# Side-chain requirements of a nanobody against an antibiotic biosynthesis monooxygenase

The target is an antibiotic biosynthesis monooxygenase from Gammaproteobacteria.

Target sequence: MAIGMIARIKIQEGKNDEFEAVFKKLEAAVAENEDGCNFYSCHRTEDPNVYVVLEQYKDGDAMAAHGKSDHFRTFGREMGAFMDGRPDLEQLTSIS

Starting nanobody, numbered sequentially along the chain: EVQLVESGGGLVQAGGSLRLSCVASGITDGLYNMAWYRQPPGNERDWVATIYGNVKIYADSVKGRFTVSRDNAKNTLYLQMNSLEPEDTATYYCWDWDDDIWGQGTLVTVSS

All structures and binding outcomes described here are in silico predictions, not measurements.

## The CDR loops at the target's strands and adjoining loop

The first mutant changes tyrosine 32 to alanine in CDR1 and lysine 56 to proline in CDR2, a pair that appears highly detrimental to predicted binding. In the starting design, Tyr32 rests against the target's Arg86 and Pro87 and hydrogen-bonds to the Pro87 backbone, while Lys56 only grazes the target's Gln91. The mutant cannot be placed reliably on the target. Alanine removes the ring and proline constrains the backbone, so either could be responsible. The starting sequence remains the working design.

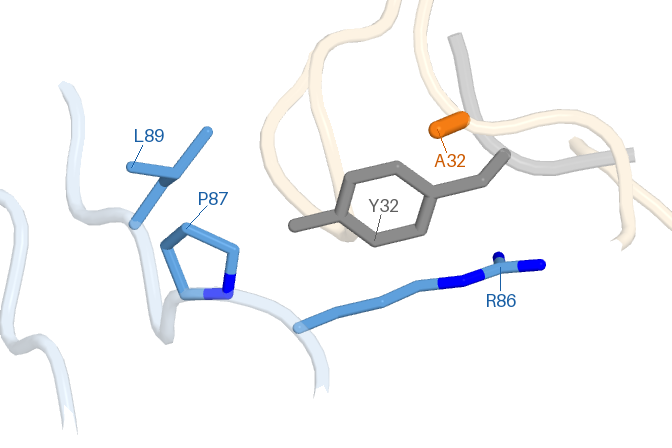
Tyrosine 32 to alanine beside the target's Arg86, Pro87 and Leu89, with the old side chain in gray, the new in orange and target residues in blue. Only one of the repeated predictions is pictured each time, with dashes for its possible hydrogen bonds; the discussion ignores those that don't recur across predictions.

Changing aspartate 99 to glutamine in CDR3 has no appreciable effect on predicted binding. Both side chains merely brush the target's Arg73, which suggests that the charge at this peripheral position matters little. Asp99 is retained.

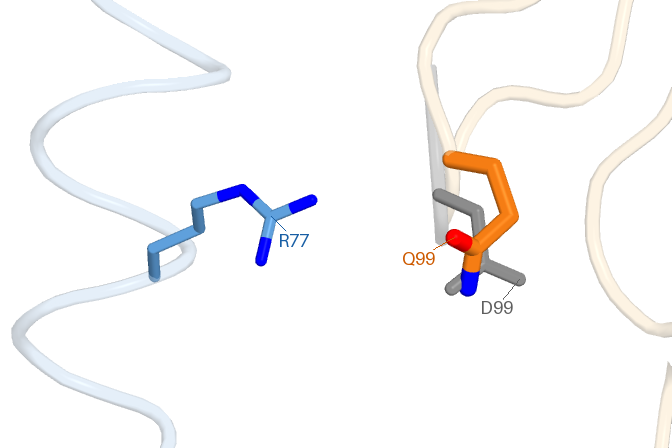
Aspartate 99 to glutamine, shown with the target's Arg77.

After tyrosine 32 to phenylalanine and valine 55 to alanine, the binder is predicted to bind more tightly. Phe32 gives up the hydrogen bond but still lies against the target's Arg86 and Pro87, and now reaches Leu89. In CDR2, the smaller Ala55 releases that leucine while keeping the target's Met5 and Gln91. Nearby, the backbone of the binder's Lys56 gains a hydrogen bond to Gln91, and its Ile57 meets the target's Ile3. CDR2 may be settling more closely onto the strands, although the two contributions cannot be separated. This mutant becomes the working design.

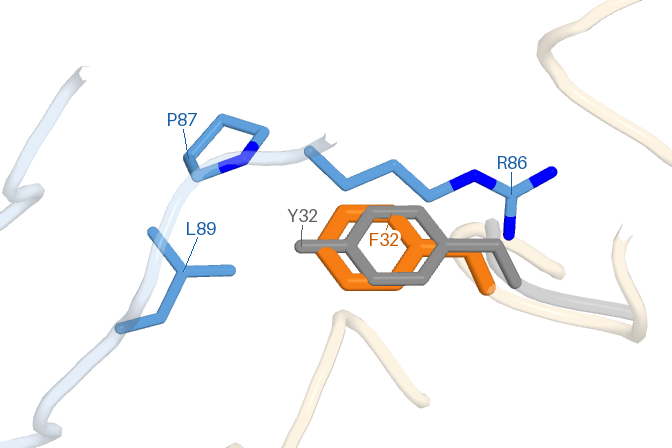
Tyrosine 32 to phenylalanine, with the target's Arg86, Pro87 and Leu89.

The sequence containing tyrosine 52 to lysine and lysine 56 to histidine, both in CDR2, is predicted to bind far more loosely. Tyr52 had leaned on the target's Leu89 and the Lys56 backbone had bonded to Gln91, but no dependable complex now emerges. A charged lysine is plausibly a poor neighbor for leucine, though the histidine may also contribute. Neither change is kept.

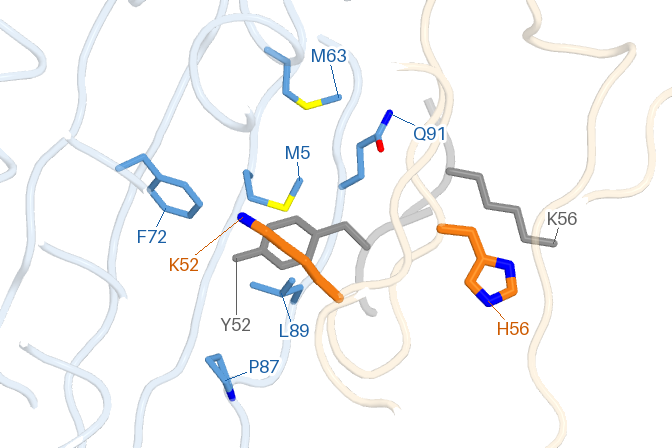
Tyrosine 52 to lysine and lysine 56 to histidine, with the target's Met5, Met63, Phe72, Pro87, Leu89 and Gln91.

Aspartate 98 to asparagine, in CDR3, appears to impair predicted binding severely. Asp98 forms a salt bridge with the target's Arg86, whereas Asn98 finds no stable partner. The binder shifts, and its Phe32, Tyr37 and Trp47 lose contact with the target's Pro87, Lys68 and Asp61, respectively. Because asparagine is similar in size but neutral, the charge probably helps anchor the whole orientation. Asp98 stays.

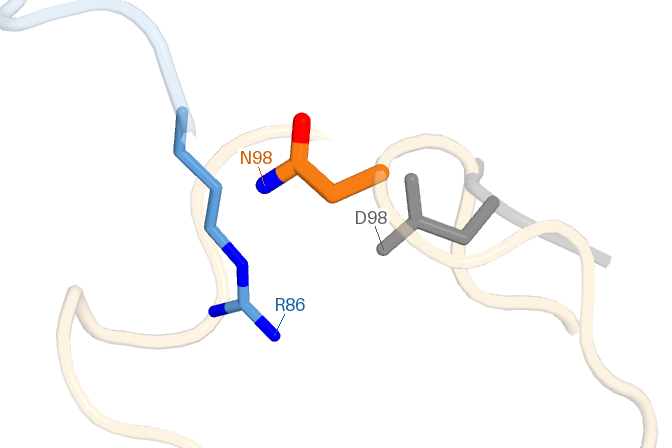
Aspartate 98 to asparagine, with the target's Arg86.

Alanine 55 to leucine together with aspartate 98 to leucine appears strongly detrimental in the prediction. The modelled placement becomes uncertain, and the pair is discarded. Leu98 cannot form the salt bridge to the target's Arg86, which may be explanation enough given the asparagine result. Leu55 might also crowd the target's Met5 and Gln91, where alanine fits.

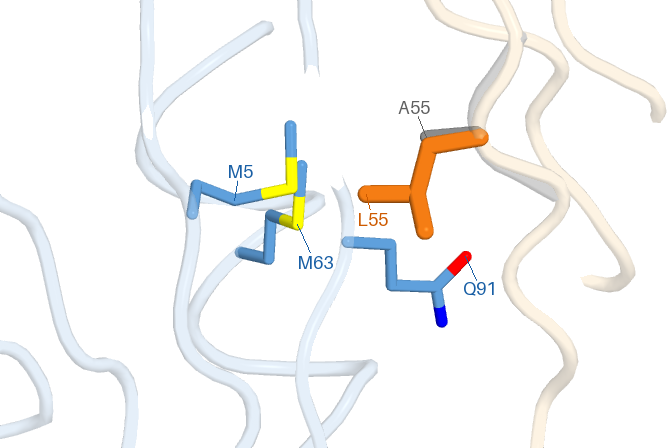
Alanine 55 to leucine, laid onto the working design's pose, with the target's Met5, Met63 and Gln91.

For phenylalanine 32 to tryptophan with alanine 55 to aspartate, the prediction is very unfavorable. No trustworthy arrangement is found, and both changes are dropped. The larger ring may not fit the space that Phe32 occupies by the target's Arg86, Pro87 and Leu89. Alternatively, Asp55 may be penalized for bringing a charge against the target's nonpolar Met5.

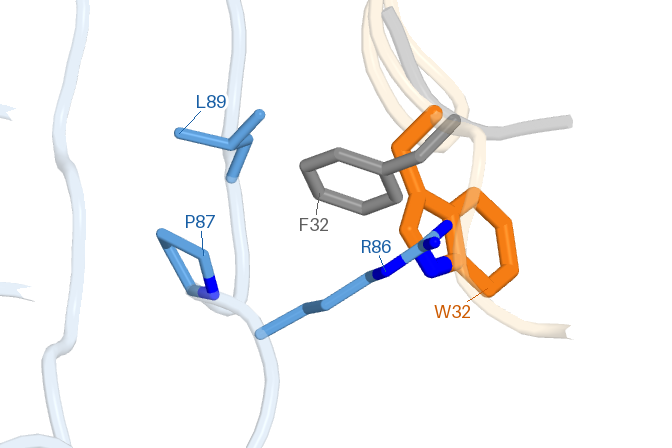
Phenylalanine 32 to tryptophan, laid onto the working design's pose, with the target's Arg86, Pro87 and Leu89.

After phenylalanine 32 to tyrosine and lysine 56 to isoleucine, the binder is expected to bind much more loosely. Its position on the target is unresolved, and the working design stands. Tyrosine was accommodated against the target's Arg86 and Pro87 at the start, so suspicion falls on Ile56, although Tyr32 could behave differently alongside Ala55. Lys56 bonds to the target's Gln91 through its backbone, so the contacts do not explain why its side chain should matter.

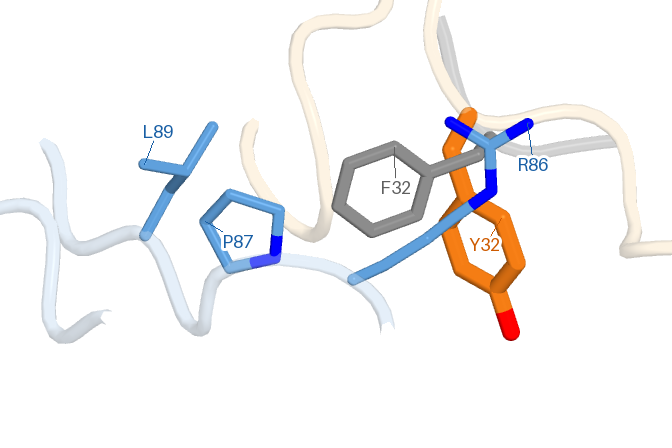
Phenylalanine 32 to tyrosine, with the target's Arg86, Pro87 and Leu89.

## Aromatic positions in the three CDRs

The sequence containing tryptophan 97 to phenylalanine is predicted to bind far less tightly. In CDR3, Trp97 lies against the target's helical residues Phe72 and Arg73, donates a hydrogen bond to the backbone of Gly67, and bonds to Arg73 through its own backbone. With phenylalanine, no credible complex is obtained. The smaller ring lacks the indole NH, suggesting that this site needs tryptophan's breadth, its donor or both. Trp97 is retained.

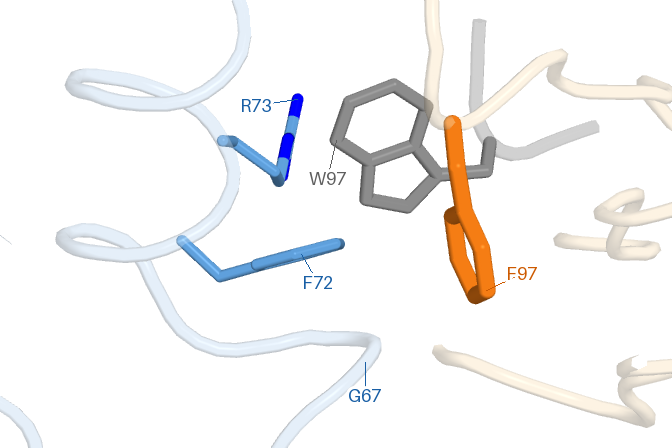
Tryptophan 97 to phenylalanine, with the target's Gly67, Phe72 and Arg73.

Tyrosine 52 to leucine appears to weaken computed binding greatly. Leu52 keeps the contact with the target's Leu89 and adds Met63. The binder's Thr50 also reaches Met63, while its Trp97 presses on the target's Gly67 and its Asp100 pairs with Lys68. However, Phe32 withdraws from the target's Pro87 and Leu89, and Ala55 from Met5. The tyrosine ring may hold its neighbors in register in a way that hydrophobicity alone cannot, and it is kept.

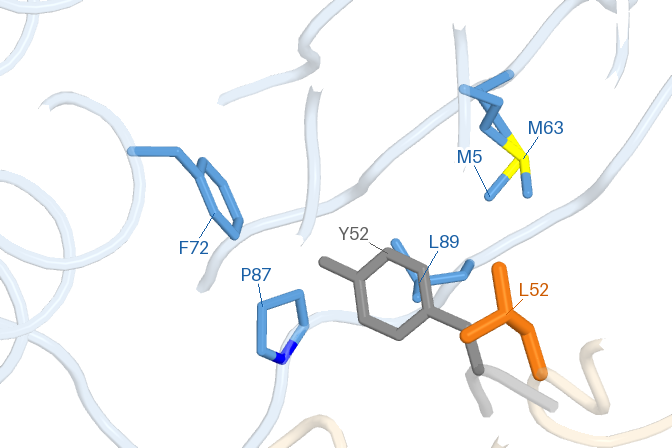
Tyrosine 52 to leucine, with the target's Met5, Met63, Phe72, Pro87 and Leu89.

Phenylalanine 32 to valine appears highly detrimental to modelled binding. The mutant has no well-defined place on the target and is set aside. A short, branched side chain probably cannot span the target's Arg86, Pro87 and Leu89 as the flat ring does. Made alone, this change shows the position's importance more directly than the earlier pairs.

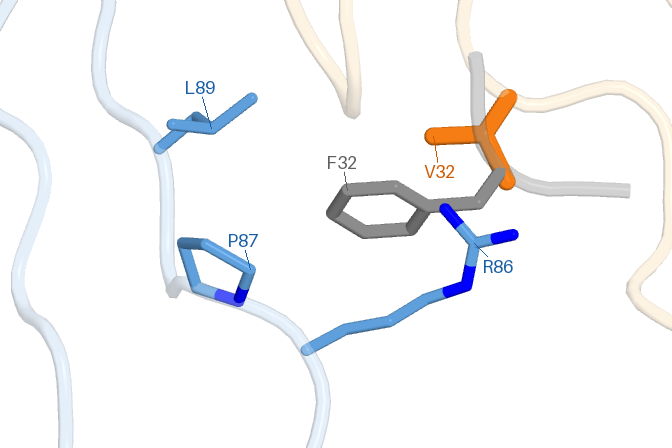
Phenylalanine 32 to valine, with the target's Arg86, Pro87 and Leu89.

For asparagine 33 to tyrosine, in CDR1, the prediction is favorable. Asn33 has no persistent contact, whereas Tyr33 lightly touches the target's Met63, Gly67 and Phe72. Firmer gains arise elsewhere: the binder's Tyr52 meets Met63, the Asp98 backbone hydrogen-bonds to the target's Arg73, and Asp100 forms a salt bridge with its Lys68. The ring may fill spare room beside the helices and steady the surrounding loops. Tyr33 joins Phe32 and Ala55 in the working design.

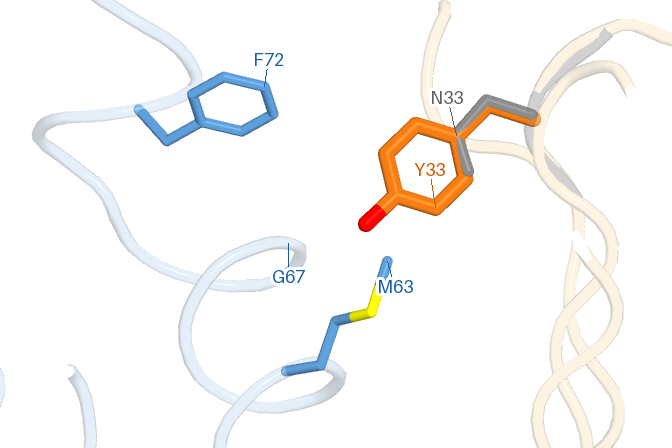
Asparagine 33 to tyrosine, with the target's Met63, Gly67 and Phe72.

## CDR3 and CDR2 along the helical face

After aspartate 96 to tryptophan in CDR3, the binder is predicted to bind more loosely. Asp96 only skims the target's Arg73, and Trp96 makes no lasting contact, so the effect is probably indirect. The binder's Tyr33 settles further onto the target's Gly67 and Phe72, but Tyr52 loses Met63 and Ile57 loses Ile3. Asp98 also trades its salt bridge with the target's Arg86 for one with Arg77. The added bulk may displace the loops, and Asp96 remains.

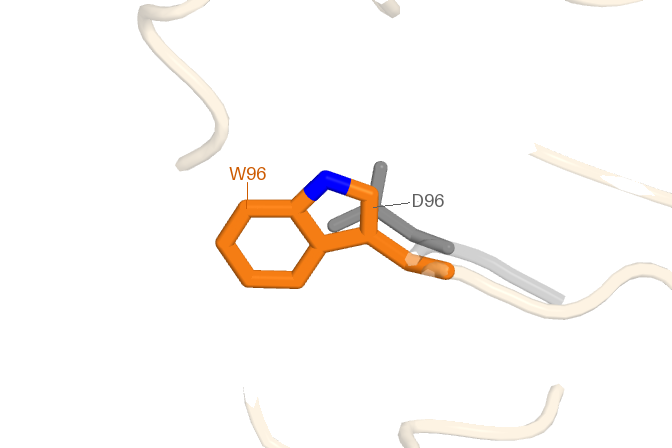
Aspartate 96 to tryptophan, with no target residue near enough to be drawn.

The sequence containing tyrosine 52 to aspartate and aspartate 99 to glutamate is predicted to bind much more weakly. Asp52 stays against the target's Leu89 but loses Met63, while Glu99 remains at the fringe of Arg73. The binder's Tyr33 and Trp97 gain contact with the target's Gly67 and Gly76, respectively, but its Asp29 loses a salt bridge to Arg86. Since position 99 tolerated glutamine, the likelier cause is a carboxylate replacing the ring in nonpolar surroundings. Neither change is carried forward.

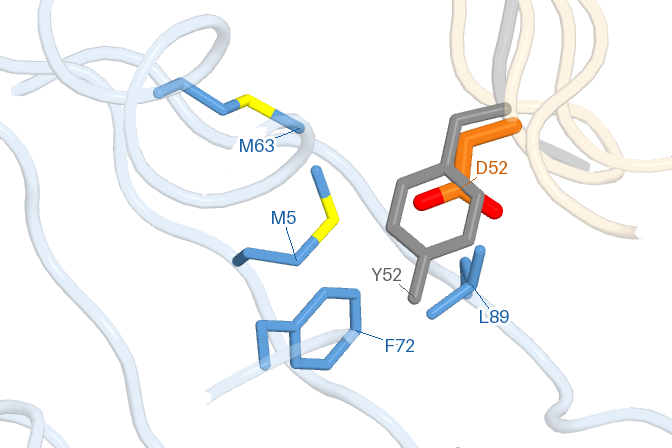
Tyrosine 52 to aspartate, with the target's Met5, Met63, Phe72 and Leu89.

Tryptophan 95 to glutamine, at the base of CDR3, appears to impair predicted binding markedly. Trp95 lies against the target's Lys68, whose long aliphatic chain suits an aromatic face. Gln95 gives this up and only brushes the target's Arg73. The binder's Tyr52 and Ile57 also lose the target's Met63 and Gln91, respectively, and the Asp98 backbone loses its bond to Arg73. The indole thus seems to brace the wider interface, and it is kept.

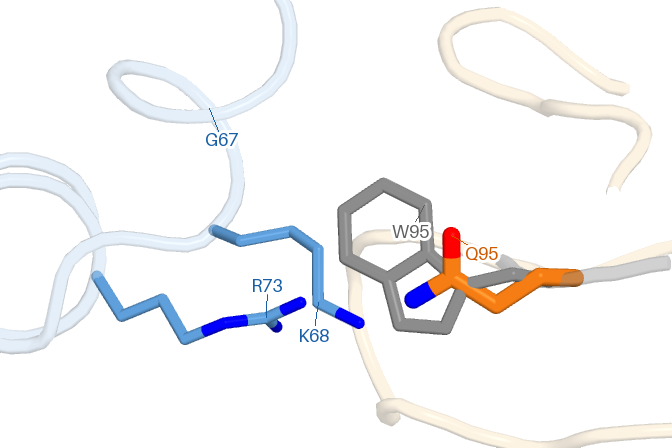
Tryptophan 95 to glutamine, with the target's Gly67, Lys68 and Arg73.

Aspartate 98 to glutamate with aspartate 99 to asparagine appears inconsequential for predicted binding. Glu98 preserves the salt bridge to the target's Arg86 and the backbone hydrogen bonds to Arg73 and Arg77, while Asn99 is as marginal to Arg73 as its predecessor. Charge therefore seems to matter more than length at position 98. The working design is unchanged.

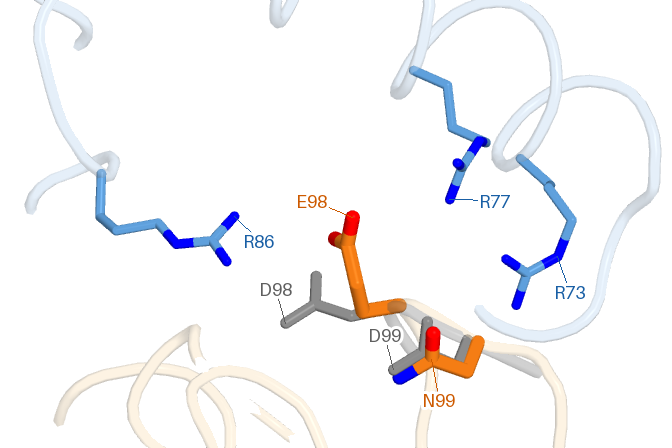
Aspartate 98 to glutamate and aspartate 99 to asparagine, with the target's Arg73, Arg77 and Arg86.

## The interface as a whole

The best design carries Phe32, Tyr33 and Ala55. It is predicted to bind far better than the starting nanobody, and its interface is modelled with confidence.

Final sequence: EVQLVESGGGLVQAGGSLRLSCVASGITDGLFYMAWYRQPPGNERDWVATIYGNAKIYADSVKGRFTVSRDNAKNTLYLQMNSLEPEDTATYYCWDWDDDIWGQGTLVTVSS

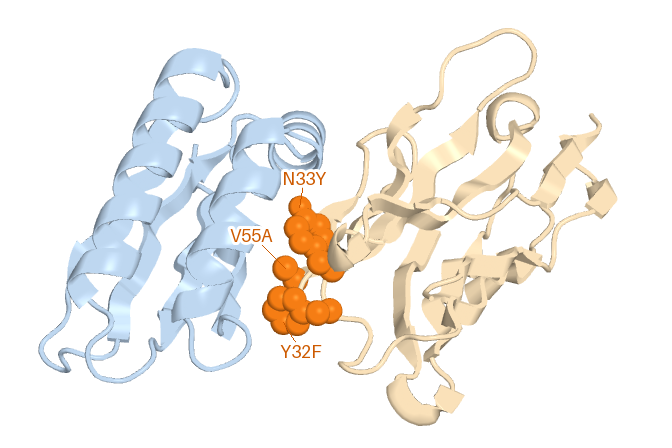
The whole final complex, with the target in pale blue, the binder in pale orange and side chains that differ from the start as orange spheres.

Against the target's strands and adjoining loop, the predictions favor phenylalanine at binder position 32, across Arg86, Pro87 and Leu89, and tyrosine at 52, against Leu89 and the helical Met63. A small residue at 55 beside the target's Met5, with lysine at 56, also fares well, although these positions change only in paired mutants.

Against the helices, the predictions favor tyrosine at 33, tryptophan at 95 on the target's Lys68, and tryptophan at 97 by Gly67 and Phe72. The target's basic residues call for acidic partners, most clearly aspartate or glutamate at 98 for Arg86. The binder's Asp29 and Asp100, CDR2 residue Ile57, and framework residues Tyr37 and Trp47 also contribute contacts, but are untested. Position 99 accepts glutamine or asparagine.

The predictions disfavor replacing the rings at 32, 52, 95 or 97 with smaller side chains, neutralizing position 98, or placing tryptophan at 96. New contacts appear to help most when the binder also keeps its hold on the target's strands and on Arg86.